Client: The target is a CBS domain-containing protein from Euteleostomi, with this sequence: MSEMPKPAFMKKNLDELGIGTYHNIAFIHPDTPIIKALNIFVERRISALPVVDESGKVVDIYSKFDVINLAAEKTYNNLDITVTQALQHRSQYFEGVVKCSMLETLETIVDRIVKAEVHRLVVVNEADSIVGIISLSDILQALVLTPAGAKQKENESE

The starting minibinder is: NRREELKENLKKFLRQMSKYVPEEFRVNIEELIDMLDKGDDDEEFVFYRVLVFIYDFFKYAEENQ

Folding the sequences together gives this model.
């Protein structure tokens, strides 16, 4: 019978593991109409979009939960309103967009995701500029497909 | 598609984990496999639940080594 997977790779950072999306990243701006954001959710099959200002800094995140909250609060008559307008009524307990860097370990990133109850992190550089996104599926694929190979077993079904 | 393949790999992984975990984690594993099989729930919610399980078990293992 095989042994439990070792968590040693949990001590490696994103750069070492090569996980996440670092090209063709979808994002929006504070003045983006909500209808555009909704189209991106559908077309790209994603549930959250970083909000990036004109300097390239990540200033917020707009998610499918924000759409649900907007509808529940009856704060709009059409979808021409901007991201900024849609987020004016966000819960006061919102802690801000959850970020990470490529130099942080997978262990730290998983801990942050679990504690913040988010489904992805925005990867930023020292200037708070977006460089990537890491999703639940990226992490889960790494956890279930990569560590088993470290046992020197052959992956002939791949 | 890749999402369906990931779900199957997650179920396989969870079944293998059940051989090594304390009984208290086995109930959680059965629940997670059922959620993956049924597909009634939001996919990202189910993935989050699986990640939380893995996170909780790794913390348990570190504290009890």
């Amino acid at each position: 019978m095989s042994e439990m997977p070792k968590p040693a790779f949990m001590k490696k950072n994103l750069d070492e593991l090569g996980i996440g999306t670092y090209h063709n990243i979808a994002f929006i701006h504070p003045d983006t109409p909500i209808i555009k954001a909704l189209n991106i959710f559908v077309e790209r099959r994603i549930s959250a979009l970083p909000v990036v200002d004109e300097s390239g800094k990540v200033v917020d995140i707009y998610s499918k939960f924000d759409v649900i909250n907007l509808a529940a609060e009856k704060t709009y008559n059409n979808l021409d309103i901007t991201v900024t307008q849609a987020l004016q009524h966000r819960s006061q307990y919102f802690e801000g967009v959850v970020k990470c860097s490529m130099l942080e370990t997978l262990e730290t990133i998983v801990d942050r995701i679990v504690k913040a109850e988010v489904h992805r992190l925005v990867v930023v550089n020292e200037a708070d500029s977006i460089v990537g996104i890491i999703s639940l599926s990226d992490i889960l694929q790494a956890l279930v497909l990569t560590p088993a190979g470290a046992k020197q077993k052959e992956n002939e079904s791949e | 598609n890749r999402r369906e393949e990931l779900k199957e790999n997650l179920k396989k992984f969870l079944r293998q984990m059940s051989k090594y975990v304390p009984e208290e984690f086995r109930v959680n594993i059965e629940e997670l496999i059922d959620m993956l099989d049924k597909g009634d729930d939001d996919e990202e919610f189910v993935f989050y639940r699986v990640l939380v399980f893995i996170y909780d078990f790794f913390k348990y293992a570190e504290e009890n080594q």

Consultant: However plausible they seem, all the structures and binding effects here are computed, not measured.

Client: What does L10->W + E44->V do to the binder?

Consultant: The calculation strongly disfavors it, and the variant has no reliable placement on the target. In the parent sequence, L10 on helix 1 rests against target L140 and V144. E44 on helix 3 hydrogen-bonds to target S47 and H119 and forms a salt bridge with R120. Valine cannot make those polar bonds, and tryptophan may crowd the leucine's site, but the two effects cannot be separated.

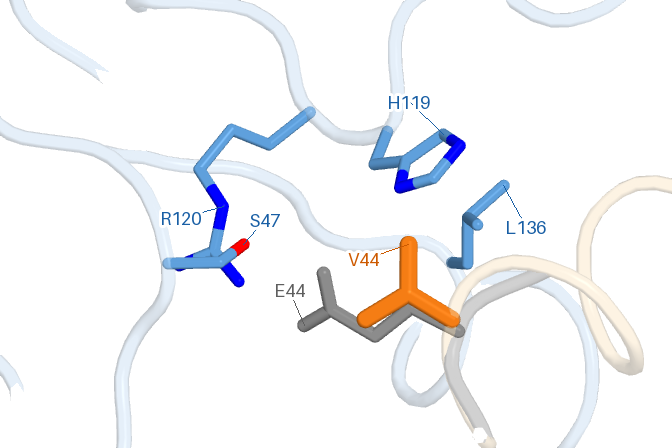
E44->V laid onto the parent's pose near target S47, H119 and R120, with the old side chain gray, the new one orange and target residues blue. Only one of the repeated predictions is pictured each time, with dashes for its possible hydrogen bonds; only those that persist from model to model count as bonds in the text.

Client: How about F47->M?

Consultant: It ranks about level, so the parent sequence stays. From helix 3, methionine covers the same target residues as phenylalanine: L136, S137 and L140. This patch seems to accept a sizeable hydrophobic side chain with or without a ring.

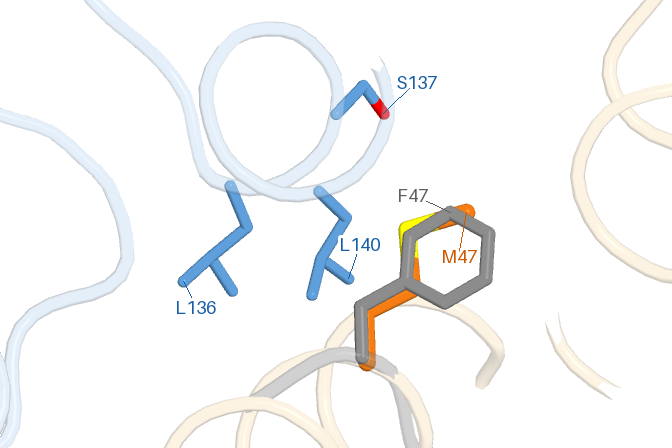
F47->M beside target L136, S137 and L140.

Client: And Y48->Q + L51->D?

Consultant: That is predicted to weaken binding greatly, leaving no trustworthy pose. Both positions are on helix 3. Y48 normally lies against target I113, V114, E117, H119 and L136 and hydrogen-bonds to the V114 backbone, while L51 meets V110 and L140. Losing the ring and putting a charge against nonpolar surface could each be costly.

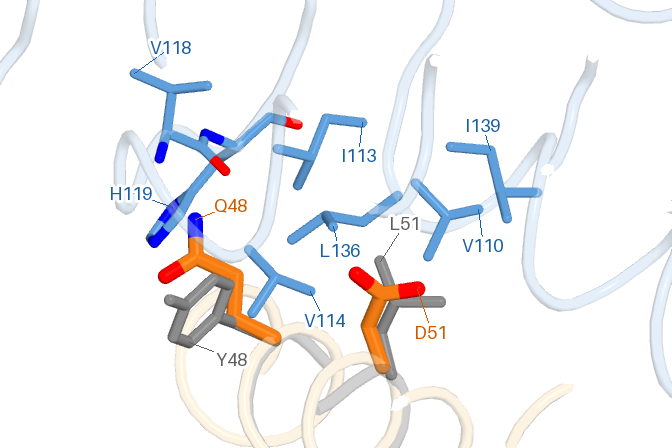
Y48->Q + L51->D laid onto the parent's pose near target V110, I113, V114, H119 and L136.

Client: What happens with E44->Y + E62->D?

Consultant: The variant ranks far lower, and its position on the target is uncertain. Tyrosine cannot replace the salt bridge from E44 to target R120. Late in helix 3, E62 sits near the like-charged target E107, and aspartate keeps that negative charge. I suspect the loss of E44 matters more, though the pairing leaves that open.

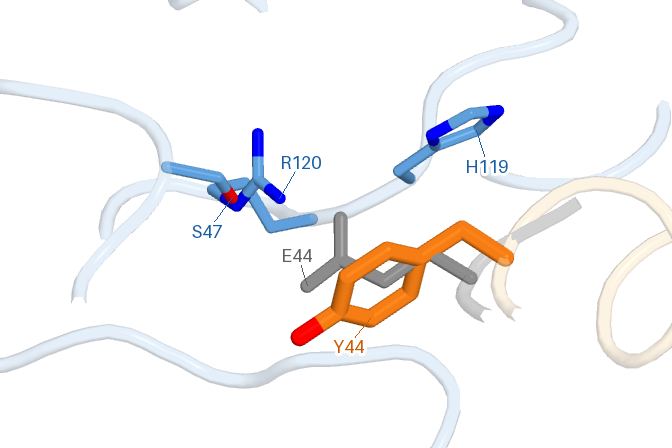
E44->Y beside target S47, H119 and R120.

Client: What about V50->E?

Consultant: It is predicted to destabilize the complex severely, with no dependable bound arrangement. V50 on helix 3 only grazes target L140, so lost contact alone explains little. A charge may be hard to accommodate beside that leucine, or it may disturb the binder's own packing.

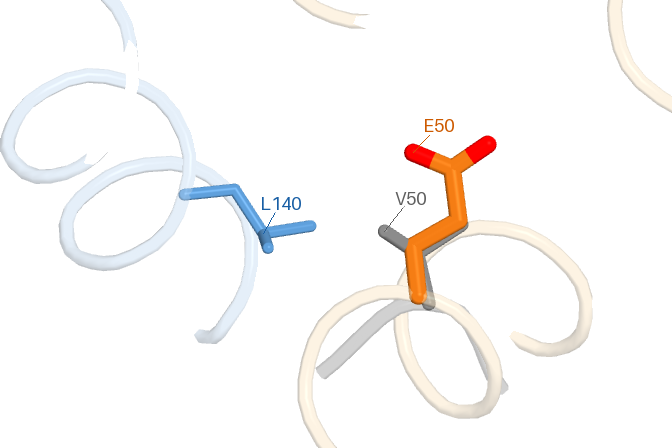
V50->E next to target L140.

Client: How does Y55->I fare?

Consultant: The calculation disfavors it heavily and settles on no convincing pose. Y55 on helix 3 lies against target V110, D111 and V114 and hydrogen-bonds to D111. Isoleucine offers neither a flat ring nor a polar group, so hydrophobicity alone appears insufficient here.

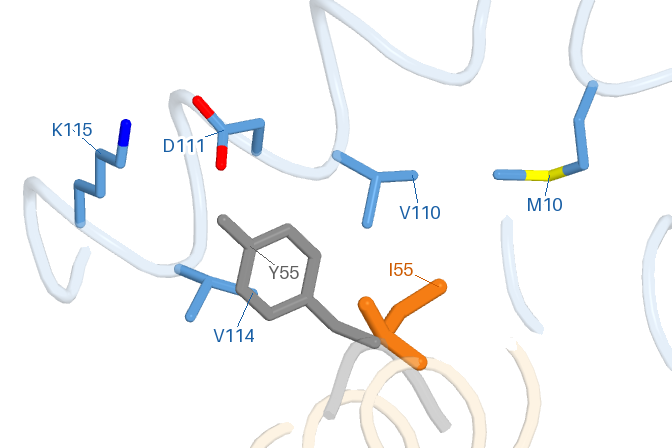
Y55->I near target V110, D111 and V114.

Client: And L10->F?

Consultant: The modelled interface deteriorates. Phenylalanine still meets target L140 and V144, and binder V50 gains contact with L140, but binder L6 loses touch with S137. The larger ring may nudge helix 1 out of place, so leucine stays.

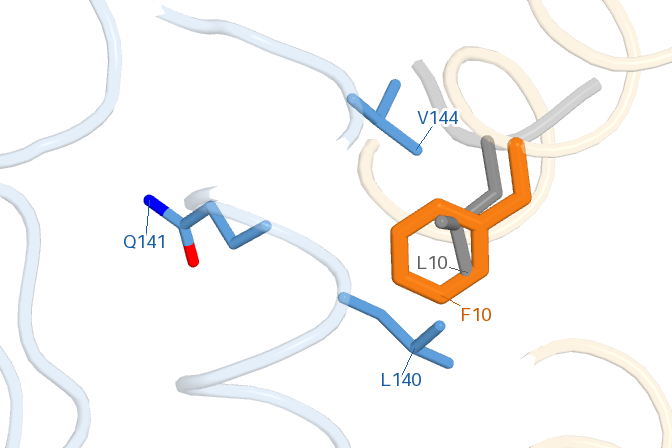
L10->F beside target L140, Q141 and V144.

Client: What does F57->Y do?

Consultant: It is predicted to strengthen binding, and the variant becomes the parent sequence. Both rings at this helix 3 position touch M4, in the loop at the target's N-terminus. The hydroxyl might suit a partly exposed site, but the contacts show no clear reason for the gain.

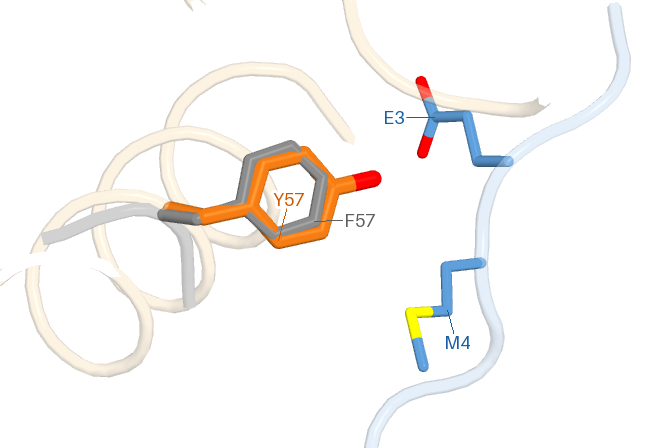
F57->Y near target E3 and M4.

Client: What about Y55->H?

Consultant: The ranking is essentially unchanged, and tyrosine stays. Histidine keeps the contacts with target V110, D111 and V114, including the hydrogen bond to D111. Set beside the isoleucine result, this suggests the site wants a flat ring that can also donate a hydrogen bond.

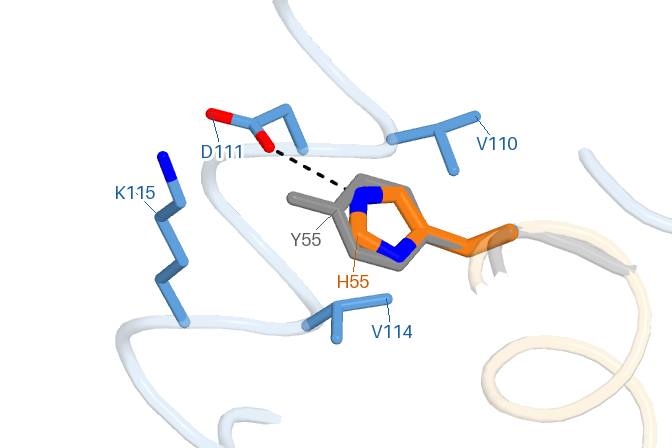
Y55->H near target V110, D111 and V114.

Client: How does Y48->L compare?

Consultant: It ranks far lower. Leucine still reaches target E117 and L136, but gives up I113, V114, H119 and the bond to the V114 backbone. Further along the binder, I54 loses target L143, Y57 loses M4 and E62 loses K6. This mutation isolates Y48, and suggests its long, hydroxyl-tipped ring anchors the whole helix.

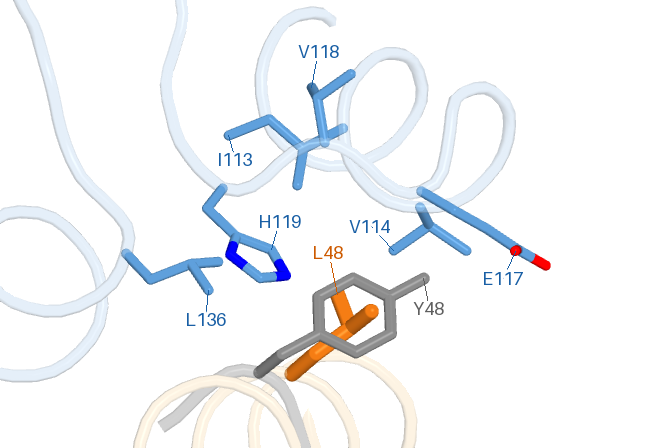
Y48->L among target I113, V114, E117, H119 and L136.

Client: And Q16->E?

Consultant: Predicted binding hardly moves, so it is not kept. Neither side chain at this helix 1 position holds a lasting contact with the target, which probably explains why the added charge matters so little.

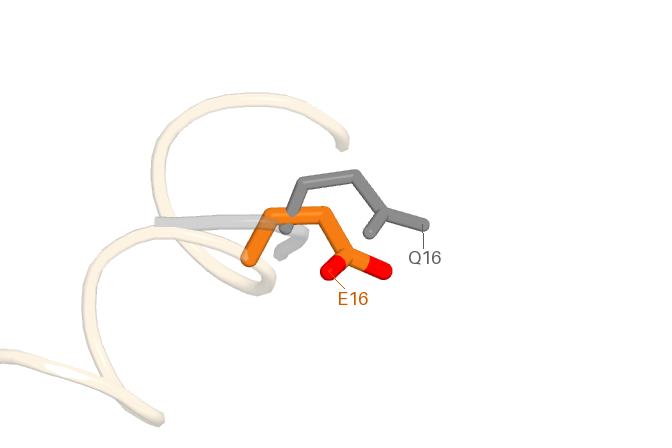
Q16->E, with no target residue close enough to be drawn.

Client: What comes of F13->Y?

Consultant: The calculation favors it, and Y13 joins Y57 in the parent sequence. On helix 1, tyrosine touches target M4 and V144 just as phenylalanine does. It keeps the aromatic packing and adds a polar tip, but the contacts do not account for the improvement.

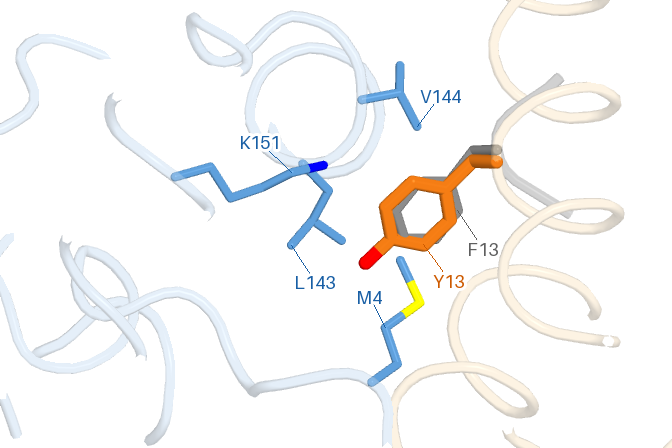
F13->Y near target M4, L143 and V144.

Client: How about F45->Y?

Consultant: It makes no real difference to the ranking and is left out. Either ring at this helix 3 position merely brushes target H119, so the hydroxyl seems to have little to engage.

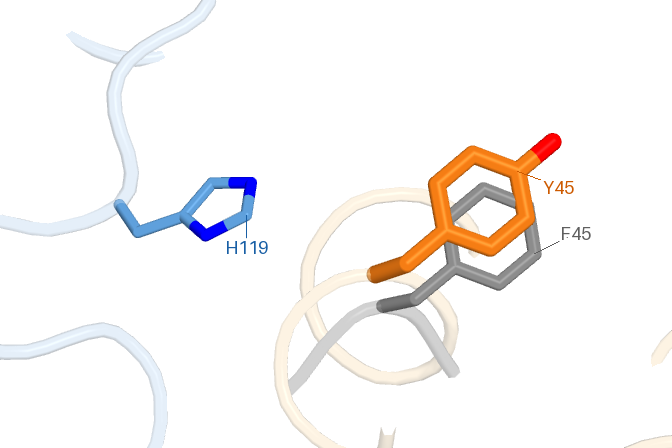
F45->Y next to target H119.

Client: What is the result of Y48->K + Q65->H?

Consultant: The modelled interface deteriorates sharply. Lysine retains only target L136 from the tyrosine's broad footprint. At the binder's C-terminal tail, histidine replaces a hydrogen bond to target E3 with a glancing contact. Binder N9 also loses V144, and Y57 loses both its packing and its backbone hydrogen bond with M4. Given the leucine result, removing Y48 could be enough, although H65 may contribute.

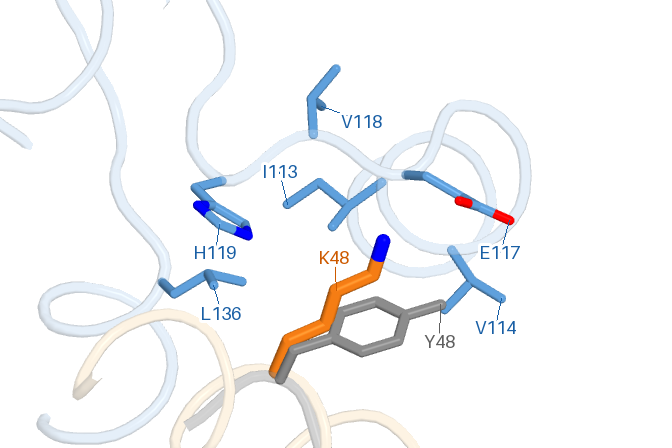
Y48->K among target I113, V114, E117, H119 and L136.

Client: And A61->G + E62->W?

Consultant: This pair is predicted to weaken binding. Glycine drops a faint contact with target E3 and may loosen the end of helix 3. Tryptophan lies against target K6 and E107, removing the repulsion from E107 but also a salt bridge with K6. Meanwhile, binder K59 comes near the like-charged target K115, and I54 loses L143. Either mutation could be responsible.

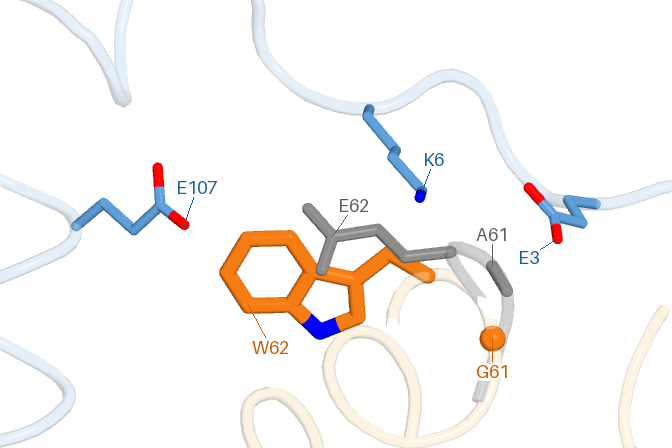
A61->G + E62->W near target E3, K6 and E107.

Client: What does F47->M do in the current parent sequence?

Consultant: Once more it ranks about the same, and F47 stays. Methionine preserves the contacts with target L136, S137 and L140, so the tolerance holds with Y13 and Y57 present.

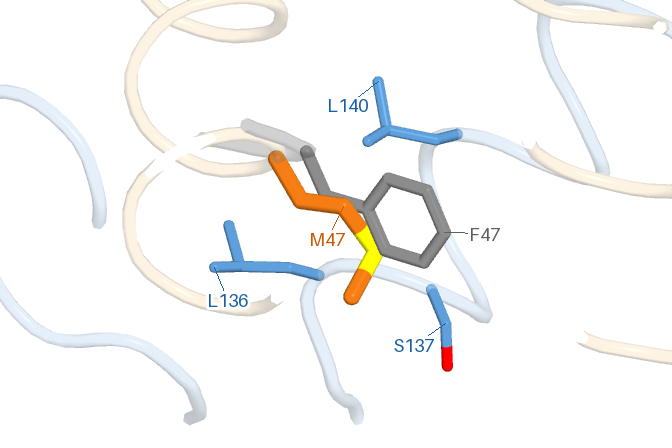
F47->M against target L136, S137 and L140.

Client: What about N9->F + Q65->L?

Consultant: The calculation disfavors it. On helix 1, position 9 trades contact with target V144 for L145. Leucine at the tail still touches target E3 but cannot hydrogen-bond to it, and binder Y57 loses its bond to the M4 backbone. The added hydrophobic surface may not repay those losses, though neither mutation is isolated.

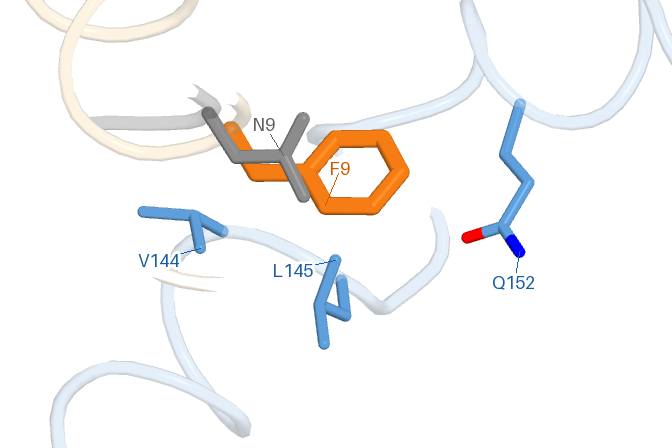
N9->F near target V144, L145 and Q152.

Client: How does K12->R + F58->Q fare?

Consultant: It is predicted to stabilize the complex, and both mutations enter the parent sequence. Position 12 on helix 1 has no persistent target contact before or after. On helix 3, F58 touches target K6 and P7, whereas glutamine meets M4. Binder Y13 and Q16 now touch target E3, and Y13 hydrogen-bonds to its backbone. In exchange, N9 loses V144, Y13 loses M4, and Y57 loses its bond to the M4 backbone. The target's N-terminal loop seems to settle differently, but neither mutation can be credited alone.

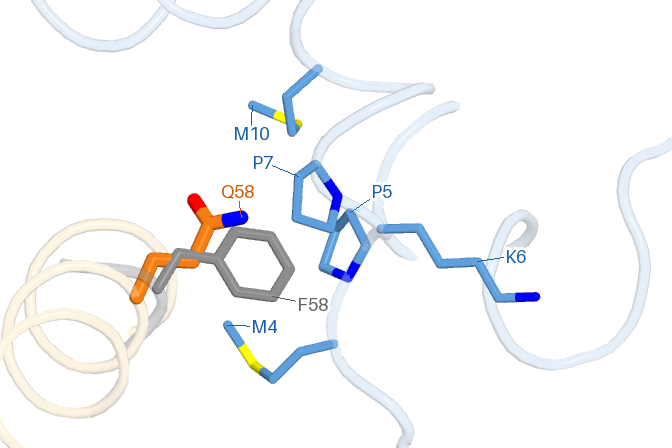
F58->Q near target M4, P5, K6 and P7.

Client: Which design is best overall?

Consultant: The one carrying K12->R + F13->Y + F57->Y + F58->Q. It ranks far higher than the start, and its interface is predicted with confidence. Its sequence is: NRREELKENLKRYLRQMSKYVPEEFRVNIEELIDMLDKGDDDEEFVFYRVLVFIYDYQKYAEENQ

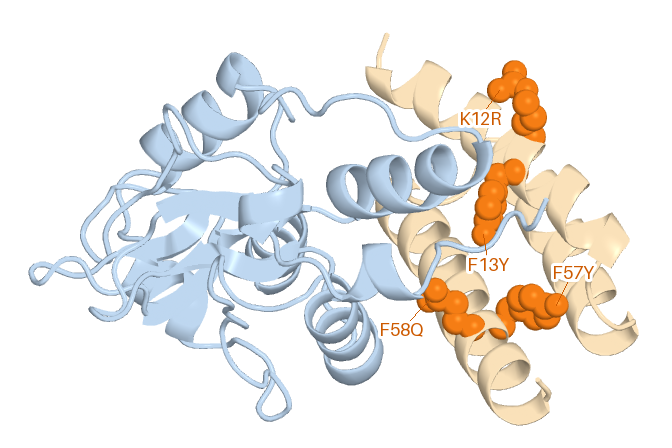
The final complex, with the target pale blue, the binder pale orange and side chains that differ from the start as orange spheres.

Client: So what does this target want from a binder?

Consultant: The predictions favor a hydrophobic face against the target helices bearing V110 and V114, and L136, L140 and V144. Binder L6, L10, F47, V50, L51, V52 and I54 supply it, with methionine tolerated at 47. Position 48 wants tyrosine, which both packs broadly and bonds to the V114 backbone. Position 55 wants a ring that can hydrogen-bond to target D111, either tyrosine or histidine. An acid at 44 suits target S47, H119 and R120, although E44 is only ever replaced alongside another mutation.

The predicted gains lie around that core, near the target's N-terminal loop: tyrosines at binder positions 13 and 57, and Q58 together with R12. The calculation argues against a bulky ring at 10, an aliphatic replacement at 48 or 55, and a negative charge at 50, and probably at 51 as well.